# Design review: a minibinder against a nuclear transport factor 2 family protein

A phenylalanine on a target strand stood out at this site, because the starting binder both paired with its backbone and gathered side chains around its ring. The target was a nuclear transport factor 2 family protein from Actinomycetes, and the binder was a 76-residue minibinder. All structures and binding outcomes here were computed, and none came from an assay.

Target sequence: MLENFYAAEAAYIRGDAGIEAMTDYLAADVLMAQAPALPYGGDWRGRDDFARFLTAFGDAWSALEFIEQRFVADIDTVAVYSRGRLTARASGRVLETELVQWITFRDGLITAFRPFYLDTAGVLATLDTGGFRRD

Starting binder: GHKMPWMLQPAKFKKAVEELLEEAKSSNPGVDVDYDVEETDNGLEIEVKASSDDSAAASKVQDRIQDALLKMFIKQ

Co-folded model of the target and the binder:
Amino acid sequence: MLENFYAAEAAYIRGDAGIEAMTDYLAADVLMAQAPALPYGGDWRGRDDFARFLTAFGDAWSALEFIEQRFVADIDTVAVYSRGRLTARASGRVLETELVQWITFRDGLITAFRPFYLDTAGVLATLDTGGFRRD
Amino acid sequence: GHKMPWMLQPAKFKKAVEELLEEAKSSNPGVDVDYDVEETDNGLEIEVKASSDDSAAASKVQDRIQDALLKMFIKQ
């Protein structure tokens, strides 16, 4: 269930808006620059690829719950500090985590999202479904 | 490239953000919304914390606030 992922939050805030609500805010060449070590890591470019990213993110996580946020906004950029909880879909494990997301925009559209996790290793470890040790 | 209107009127933009946050607070009586809005040299700094005995409800309010603020930042 992806209803509360921030990349899809435009659809939620509109209440009934579908996929169009999300794409109305995204530049045609929008970039999602995800942490490379994660299963949904790397660069996702364009609106179609952004939608594929949302699917991949939702395959990993069943919930993302923000508890506290701080926005530092500038003419064409906002940095969003977030503290929250991620729930792994496969295991139900919950990670309390922090991230900063660097978001840029131009001409009324978002051009990029760049999330930086405080603890990417912890994010990856929480997604580890294994019953085996790697150490 | 003409996103400068809110940067040229920081007090007005701050007031608009505060009105948005106050509306979110009053519209969600089961959720406590605490916020702080400060002008910076180059823009705004906004802190928002939604809390409730129902953590899922609080999280939904936090998400809606994030969306509304992002829309406000990009829709100048």

At the start, L44, I46 and V48 on the binder's second strand made backbone hydrogen bonds with target A73, F71 and Q69. The second helix laid L69, L70, F73 and I74 against largely hydrophobic target residues. A script chose each trial's mutations and applied them to the incumbent, the best design so far. Target residues are always labelled as such, and all others belong to the binder.

## Trial 1: Q62M and K71F

The Q62M/K71F variant showed better predicted binding and became the incumbent. Both positions lay on the second helix. K71 had touched only target Y25, whereas the phenylalanine reached target E9, I19, E20, M22 and Y25, a partly hydrophobic patch that plausibly suited a ring. M62 gave up a hydrogen bond to target Q69 but lay along target F66, I67, E68 and Q69. The binder also shifted, bringing F13 and A16 onto target Y6. Neither mutation could be credited alone.

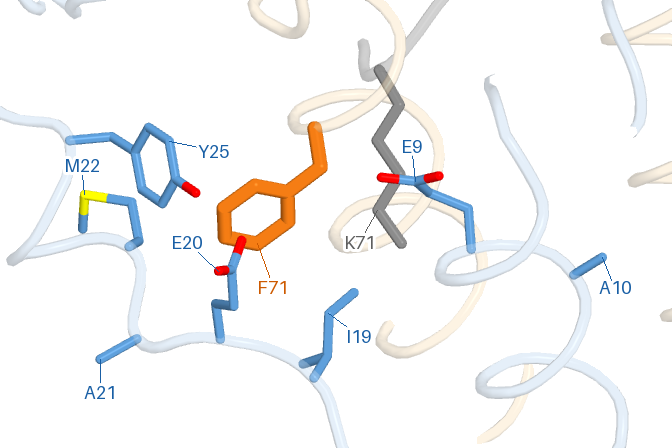
K71F beside target E9, I19, E20, M22 and Y25, with the old side chain gray, the new one orange and target residues blue. Dashes in these pictures mark polar contacts in a single prediction; the discussion ignores those that don't recur across predictions.

## Trial 2: P5L and M62N

Next to the incumbent, this variant was predicted to bind far worse. Loop residue P5 had rested on target F5, and M62 on target F66 through Q69. No reliable complex emerged, so the new contacts were unknown. Losing proline may have loosened the loop, or asparagine may have been too short to follow the target strand.

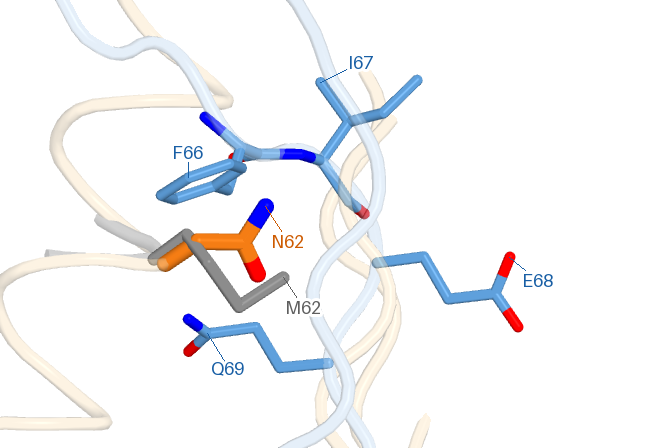
M62N overlaid on the earlier pose, with target F66, I67, E68 and Q69.

## Trial 3: P5I, M62L and D63M

These mutations led to a large loss of predicted affinity. The contacts of P5 and M62 were again at stake, while D63 had only grazed target L64. The binder could not be placed with confidence. Sharing positions 5 and 62 with the previous trial cast suspicion on both without separating them.

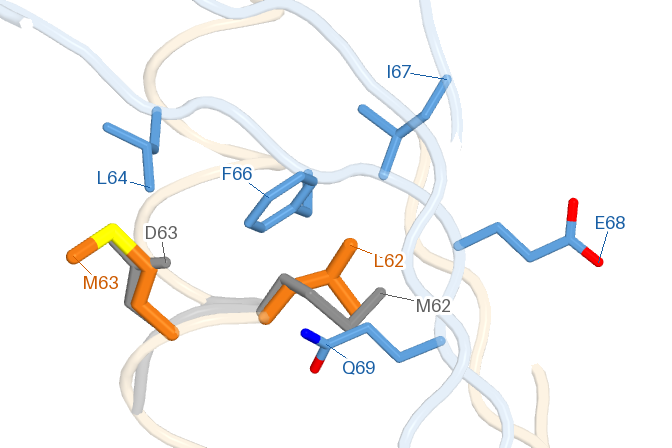
M62L and D63M overlaid on the earlier pose, with target L64 and F66 through Q69.

## Trial 4: F71Q and K75G

What this pair did was reduce predicted binding. Q71 hydrogen-bonded to target Y25 but let go of the rest of the ring's patch. Further along the helix, K75 had formed a salt bridge with target E9, bonded to the backbone of target F5 and touched target Y6. Glycine kept no lasting contact and may also have weakened the helix end.

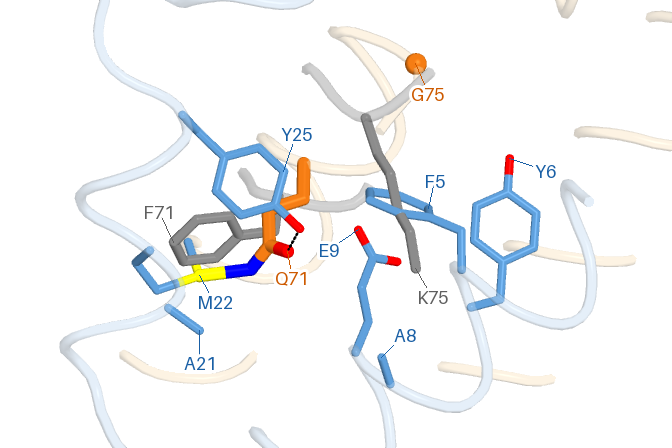
F71Q and K75G with target F5, Y6, E9, M22 and Y25.

## Trial 5: W6D and E45D

Taken as a whole, this variant was expected to bind more tightly than the incumbent, and it was carried forward. Loop residue W6 had leaned on target A73, D74 and I75, whereas aspartate made no stable contact. On the second strand, D45 exchanged packing against target V72 for a salt bridge with target R70, and elsewhere L70 reached target M22. The charge pair may have helped, although its effect was not isolated.

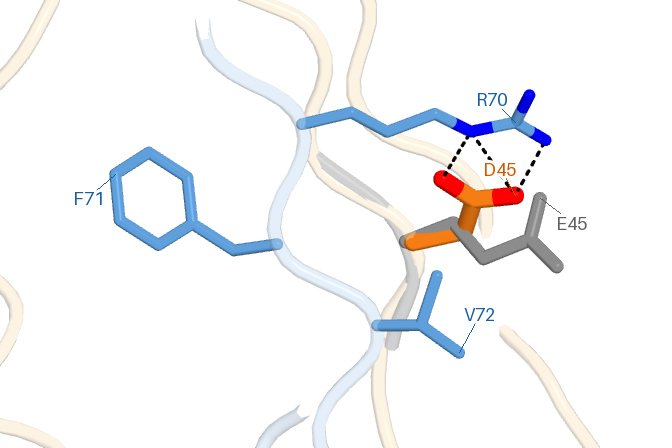
E45D with target R70, F71 and V72.

## Trial 6: V48M and I74D

The V48M/I74D variant showed far poorer predicted binding, with no dependable bound arrangement. I74 had nestled among target Y25, F105, G108 and I110, where burying a carboxylate would probably be costly. V48 had paired with the backbone of target Q69, and methionine may have supported that strand less well.

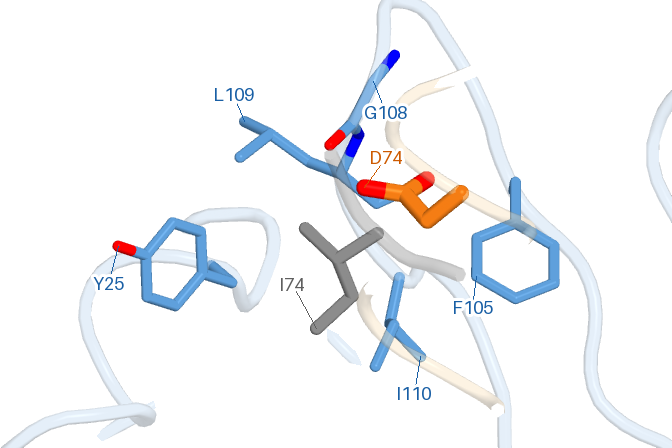
I74D with target Y25, F105, G108, L109 and I110.

## Trial 7: I65S, A68R and F71R

Compared with the incumbent, this variant bound far worse in the prediction. R71 hydrogen-bonded to target Y25 and touched target N4, but the ring's broad packing was gone. S65 lost a faint contact with target I13. A68 had sat near target E9, Y12, I13 and I19, whereas R68 only brushed target N4. The binder moved, and first-helix residues F13, A16 and L20 came away from target Y6 and E9. Long, charged side chains may have fitted this face poorly.

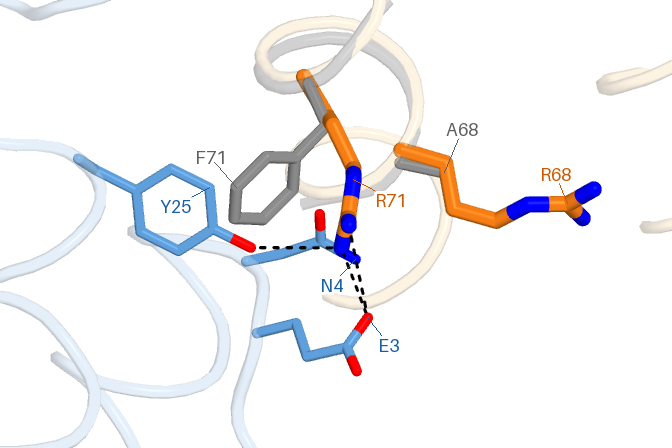
F71R and A68R with target E3, N4 and Y25, the old binder overlaid on the new pose.

## Trial 8: K49H, L69W and F71L

This combination gave a large drop in predicted affinity. K49 had contacted target E68, and L69 had lain against target F71. With no trustworthy complex, explanations remained tentative: tryptophan may have crowded the target's ring, while leucine at binder position 71 may have underfilled the patch around target M22 and Y25.

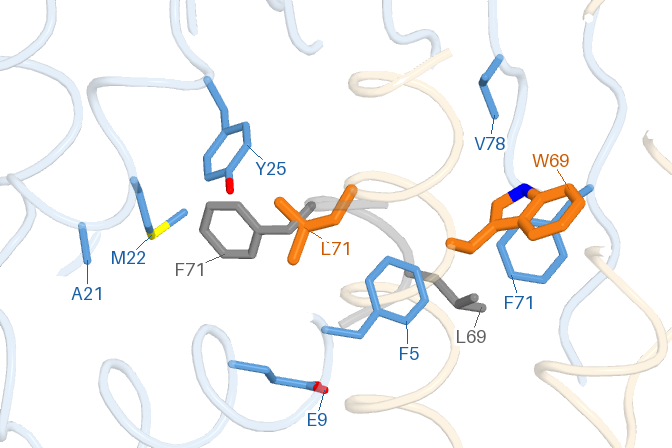
Binder F71L and L69W with target E9, M22, Y25, F71 and V78.

## Trial 9: L44Y, V48S and S59G

The effect of these mutations was to cut predicted binding sharply. Y44 and S48 kept the backbone hydrogen bonds to target A73 and Q69, so strand pairing alone did not suffice. G59 largely lost serine's contact with target E65. Elsewhere, F13 left target Y6 and binder F71 left target E20. These modest changes did not explain so large a loss, though serine favors strands less than valine does, and glycine tends to destabilize helices.

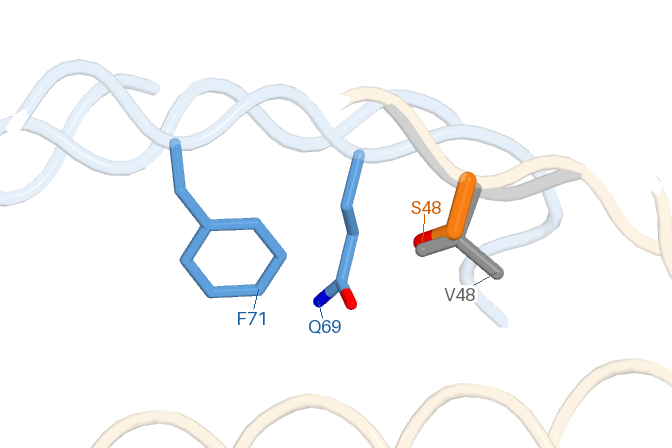
V48S with target Q69 and F71.

## Trial 10: S27T and Q66M

As a pair, these mutations were expected to leave the binder less tightly bound than the incumbent. M66 still lay against target Q69 and F71 and added target V80, but it could not keep glutamine's hydrogen bond to target Q69. On the first helix, T27 lost marginal contact with target I13 and R14. The binder shifted, pulling F13, A16 and L20 off target Y6 and E9. The lost hydrogen bond may have helped set its orientation.

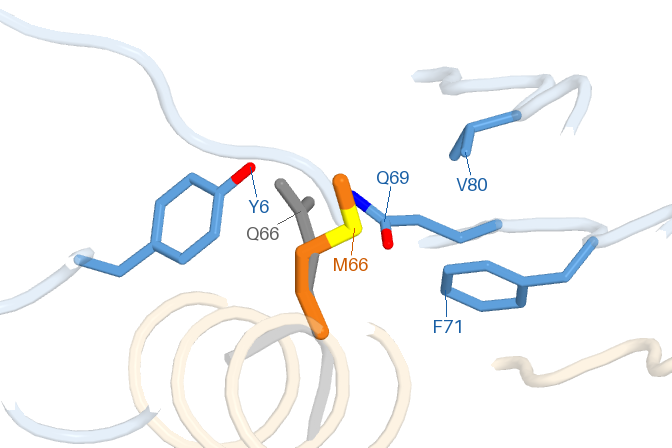
Q66M with target Y6, Q69, F71 and V80, the old binder overlaid on the new pose.

## Trial 11: M62R and R64Q

The M62R/R64Q variant showed much poorer computed binding, and its placement was uncertain. R64 had rested on target Y12 and hydrogen-bonded to its backbone, a reach that glutamine may have lacked. Arginine at 62 introduced bulk and charge where methionine had followed the target strand. Either change could have been responsible.

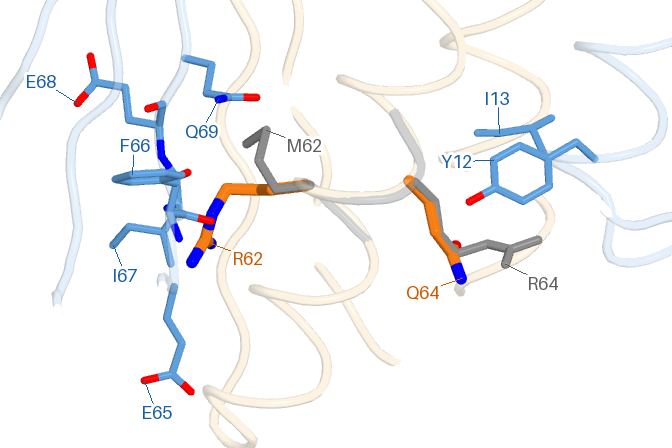
M62R and R64Q overlaid on the earlier pose, with target Y12, I13 and E65 through Q69.

## Trial 12: L20Q and F71L

Set beside the incumbent, this variant was modelled as binding worse. On the first helix, L20 had touched target L2, E9 and I13, whereas glutamine found no consistent partner. L71 left the ring's patch for target L2 as the binder repositioned, and F13 and A16 lost target Y6. This suggested that hydrophobicity alone was insufficient at 71, although L20Q clouded that reading.

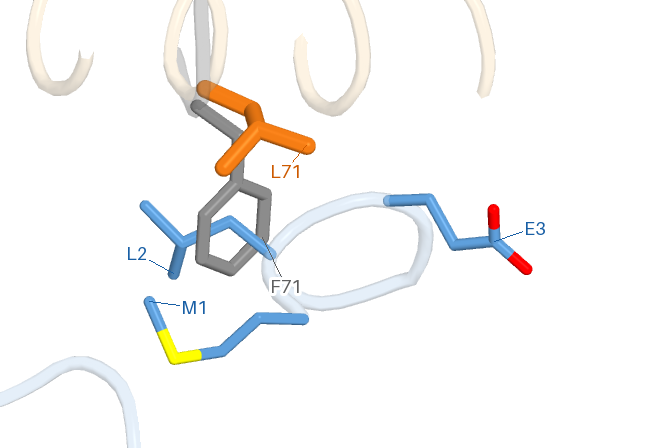
F71L with target M1, L2 and E3, the old binder overlaid on the new pose.

## Trial 13: D45E, M62Q and D63N

These mutations brought a gain in predicted affinity, and the variant became the incumbent. D45E and M62Q restored starting residues. E45 kept the salt bridge with target R70 while touching target V72, and Q62 regained its hydrogen bond to target Q69.

Where D63 had scarcely met target L64, N63 hydrogen-bonded to the backbone of target L64 and F66. An amide can donate hydrogen bonds as well as accept them, which plausibly suited exposed backbone better than a carboxylate did. Nearby, S59 gained bonds to target R85 and the backbone of target F66. The three mutations shared the credit for a gain that came despite A50 losing its backbone pairing with target I67.

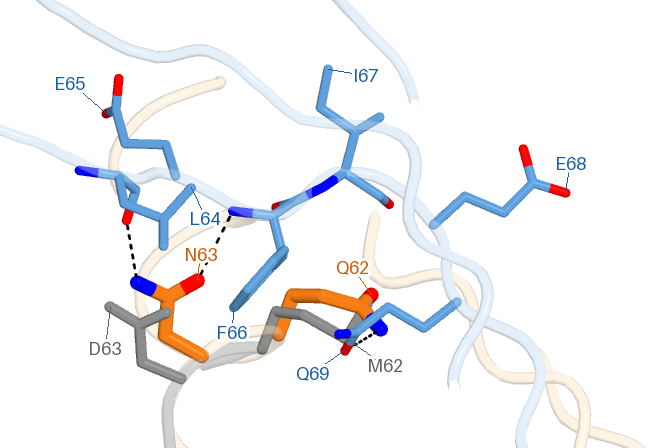
M62Q and D63N with target L64 through Q69.

## Trial 14: Q66R and F73W

What these mutations did was greatly weaken predicted binding, leaving no credible docked structure. Q66 had hydrogen-bonded to target Q69 and contacted target F66 and F71. F73 had fitted among target F71, A73, V78 and F105. Both replacements were larger and may have overfilled the space between the binder's helix and the target's sheet.

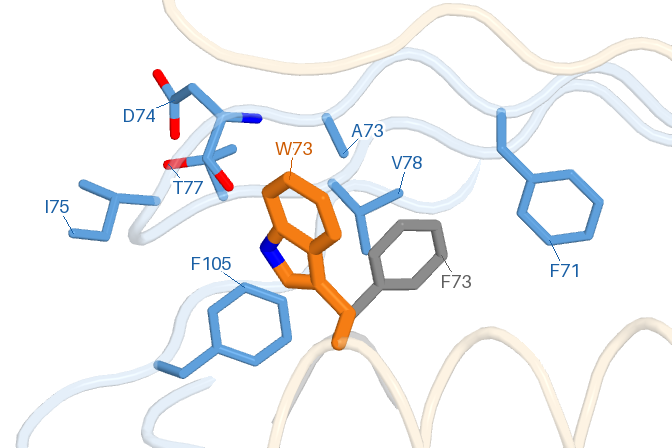
F73W overlaid on the earlier pose, with target F71, A73, V78 and F105.

## Trial 15: L20F, A56Y and K75V

Taken as a whole, this variant was predicted to hold the target less tightly than the incumbent. F20 kept leucine's contacts with target E9 and I13, and Y56, like alanine, only skimmed target E65. The clearest change was at 75, where salt bridges to target E9 and E20 gave way to valine touching target F5. Lost charge pairing was a plausible cause, consistent with trial 4, though neither trial isolated it.

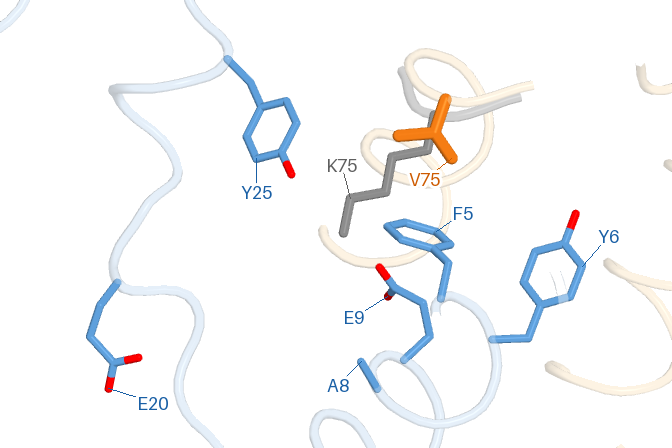
K75V with target F5, E9, E20 and Y25.

## Trial 16: E47K and R64L

The E47K/R64L variant showed poorer predicted binding. On the second strand, E47 had formed a salt bridge with target R70, and lysine put a probably repulsive positive charge there instead. L64 lost arginine's hold on target Y12 and made only glancing contact with target Y6. The binder shifted, again shedding first-helix contacts with target Y6 and E9.

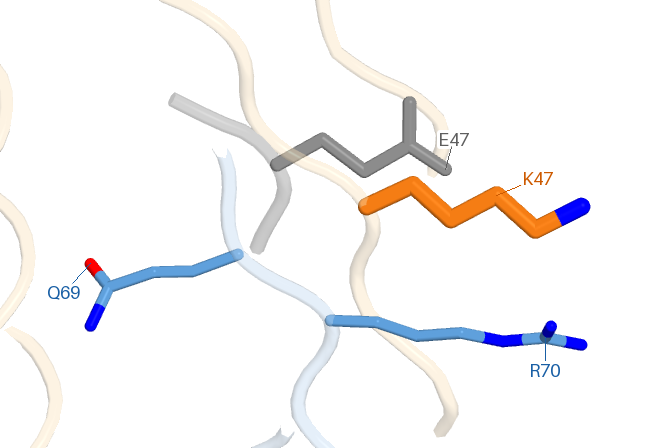
E47K with target Q69 and R70.

## Trial 17: L8I and A56H

Next to the incumbent, this variant was predicted to bind about equally well, and it was not adopted. Loop residue I8 settled against target I75, and second-helix residue H56 hydrogen-bonded to target E65, where their predecessors had made only slight contact. K49 also gained a salt bridge with target E68. The contacts did not explain why these additions brought no clear benefit.

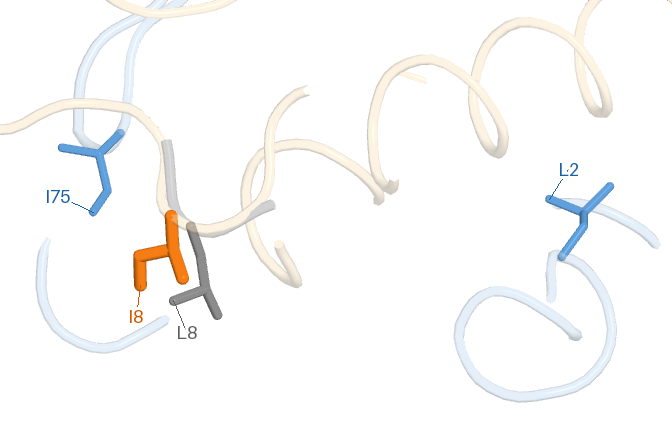
L8I with target L2 and I75.

## The resulting design

The best design overall came from trial 13. It differed from the start by W6D, D63N and K71F, since positions 45 and 62 had reverted. Its predicted binding was far better than that of the starting binder, and its interface was modelled with confidence.

Final binder: GHKMPDMLQPAKFKKAVEELLEEAKSSNPGVDVDYDVEETDNGLEIEVKASSDDSAAASKVQNRIQDALLFMFIKQ

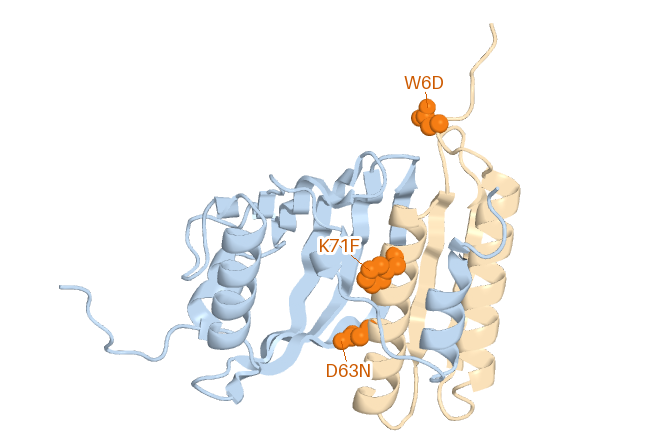
The whole final complex, with the target pale blue, the binder pale orange and side chains that differ from the start as orange spheres.

## What this target wanted from a binder

Every trial combined mutations, so preferences at single positions remained inferences. The predictions favored a binder strand pairing through L44, I46 and V48 with target A73, F71 and Q69, with acidic side chains at 45 and 47 facing target R70.

On the second helix, they favored a hydrophobic cluster: L69 and F73 against target F71, L70 and I74 around target F105, and phenylalanine at binder position 71 against target I19, M22 and Y25. Amides at 62, 63 and 66 suited target Q69 and the nearby backbone, although methionine was also accommodated at 62. Arginine at 64 reached target Y12, and lysine at 75 complemented target E9 and E20. First-helix packing by F13, A16 and L20 against target Y6, E9 and I13 was often partly lost in poorer variants.

The predictions disfavored variants that replaced the ring at 71, put charge at 74, reversed the charge at 47, removed it at 64 or 75, or replaced V48 or Q66. They also went against bulkier residues at 68, 69 and 73, and against asparagine, leucine or arginine at 62.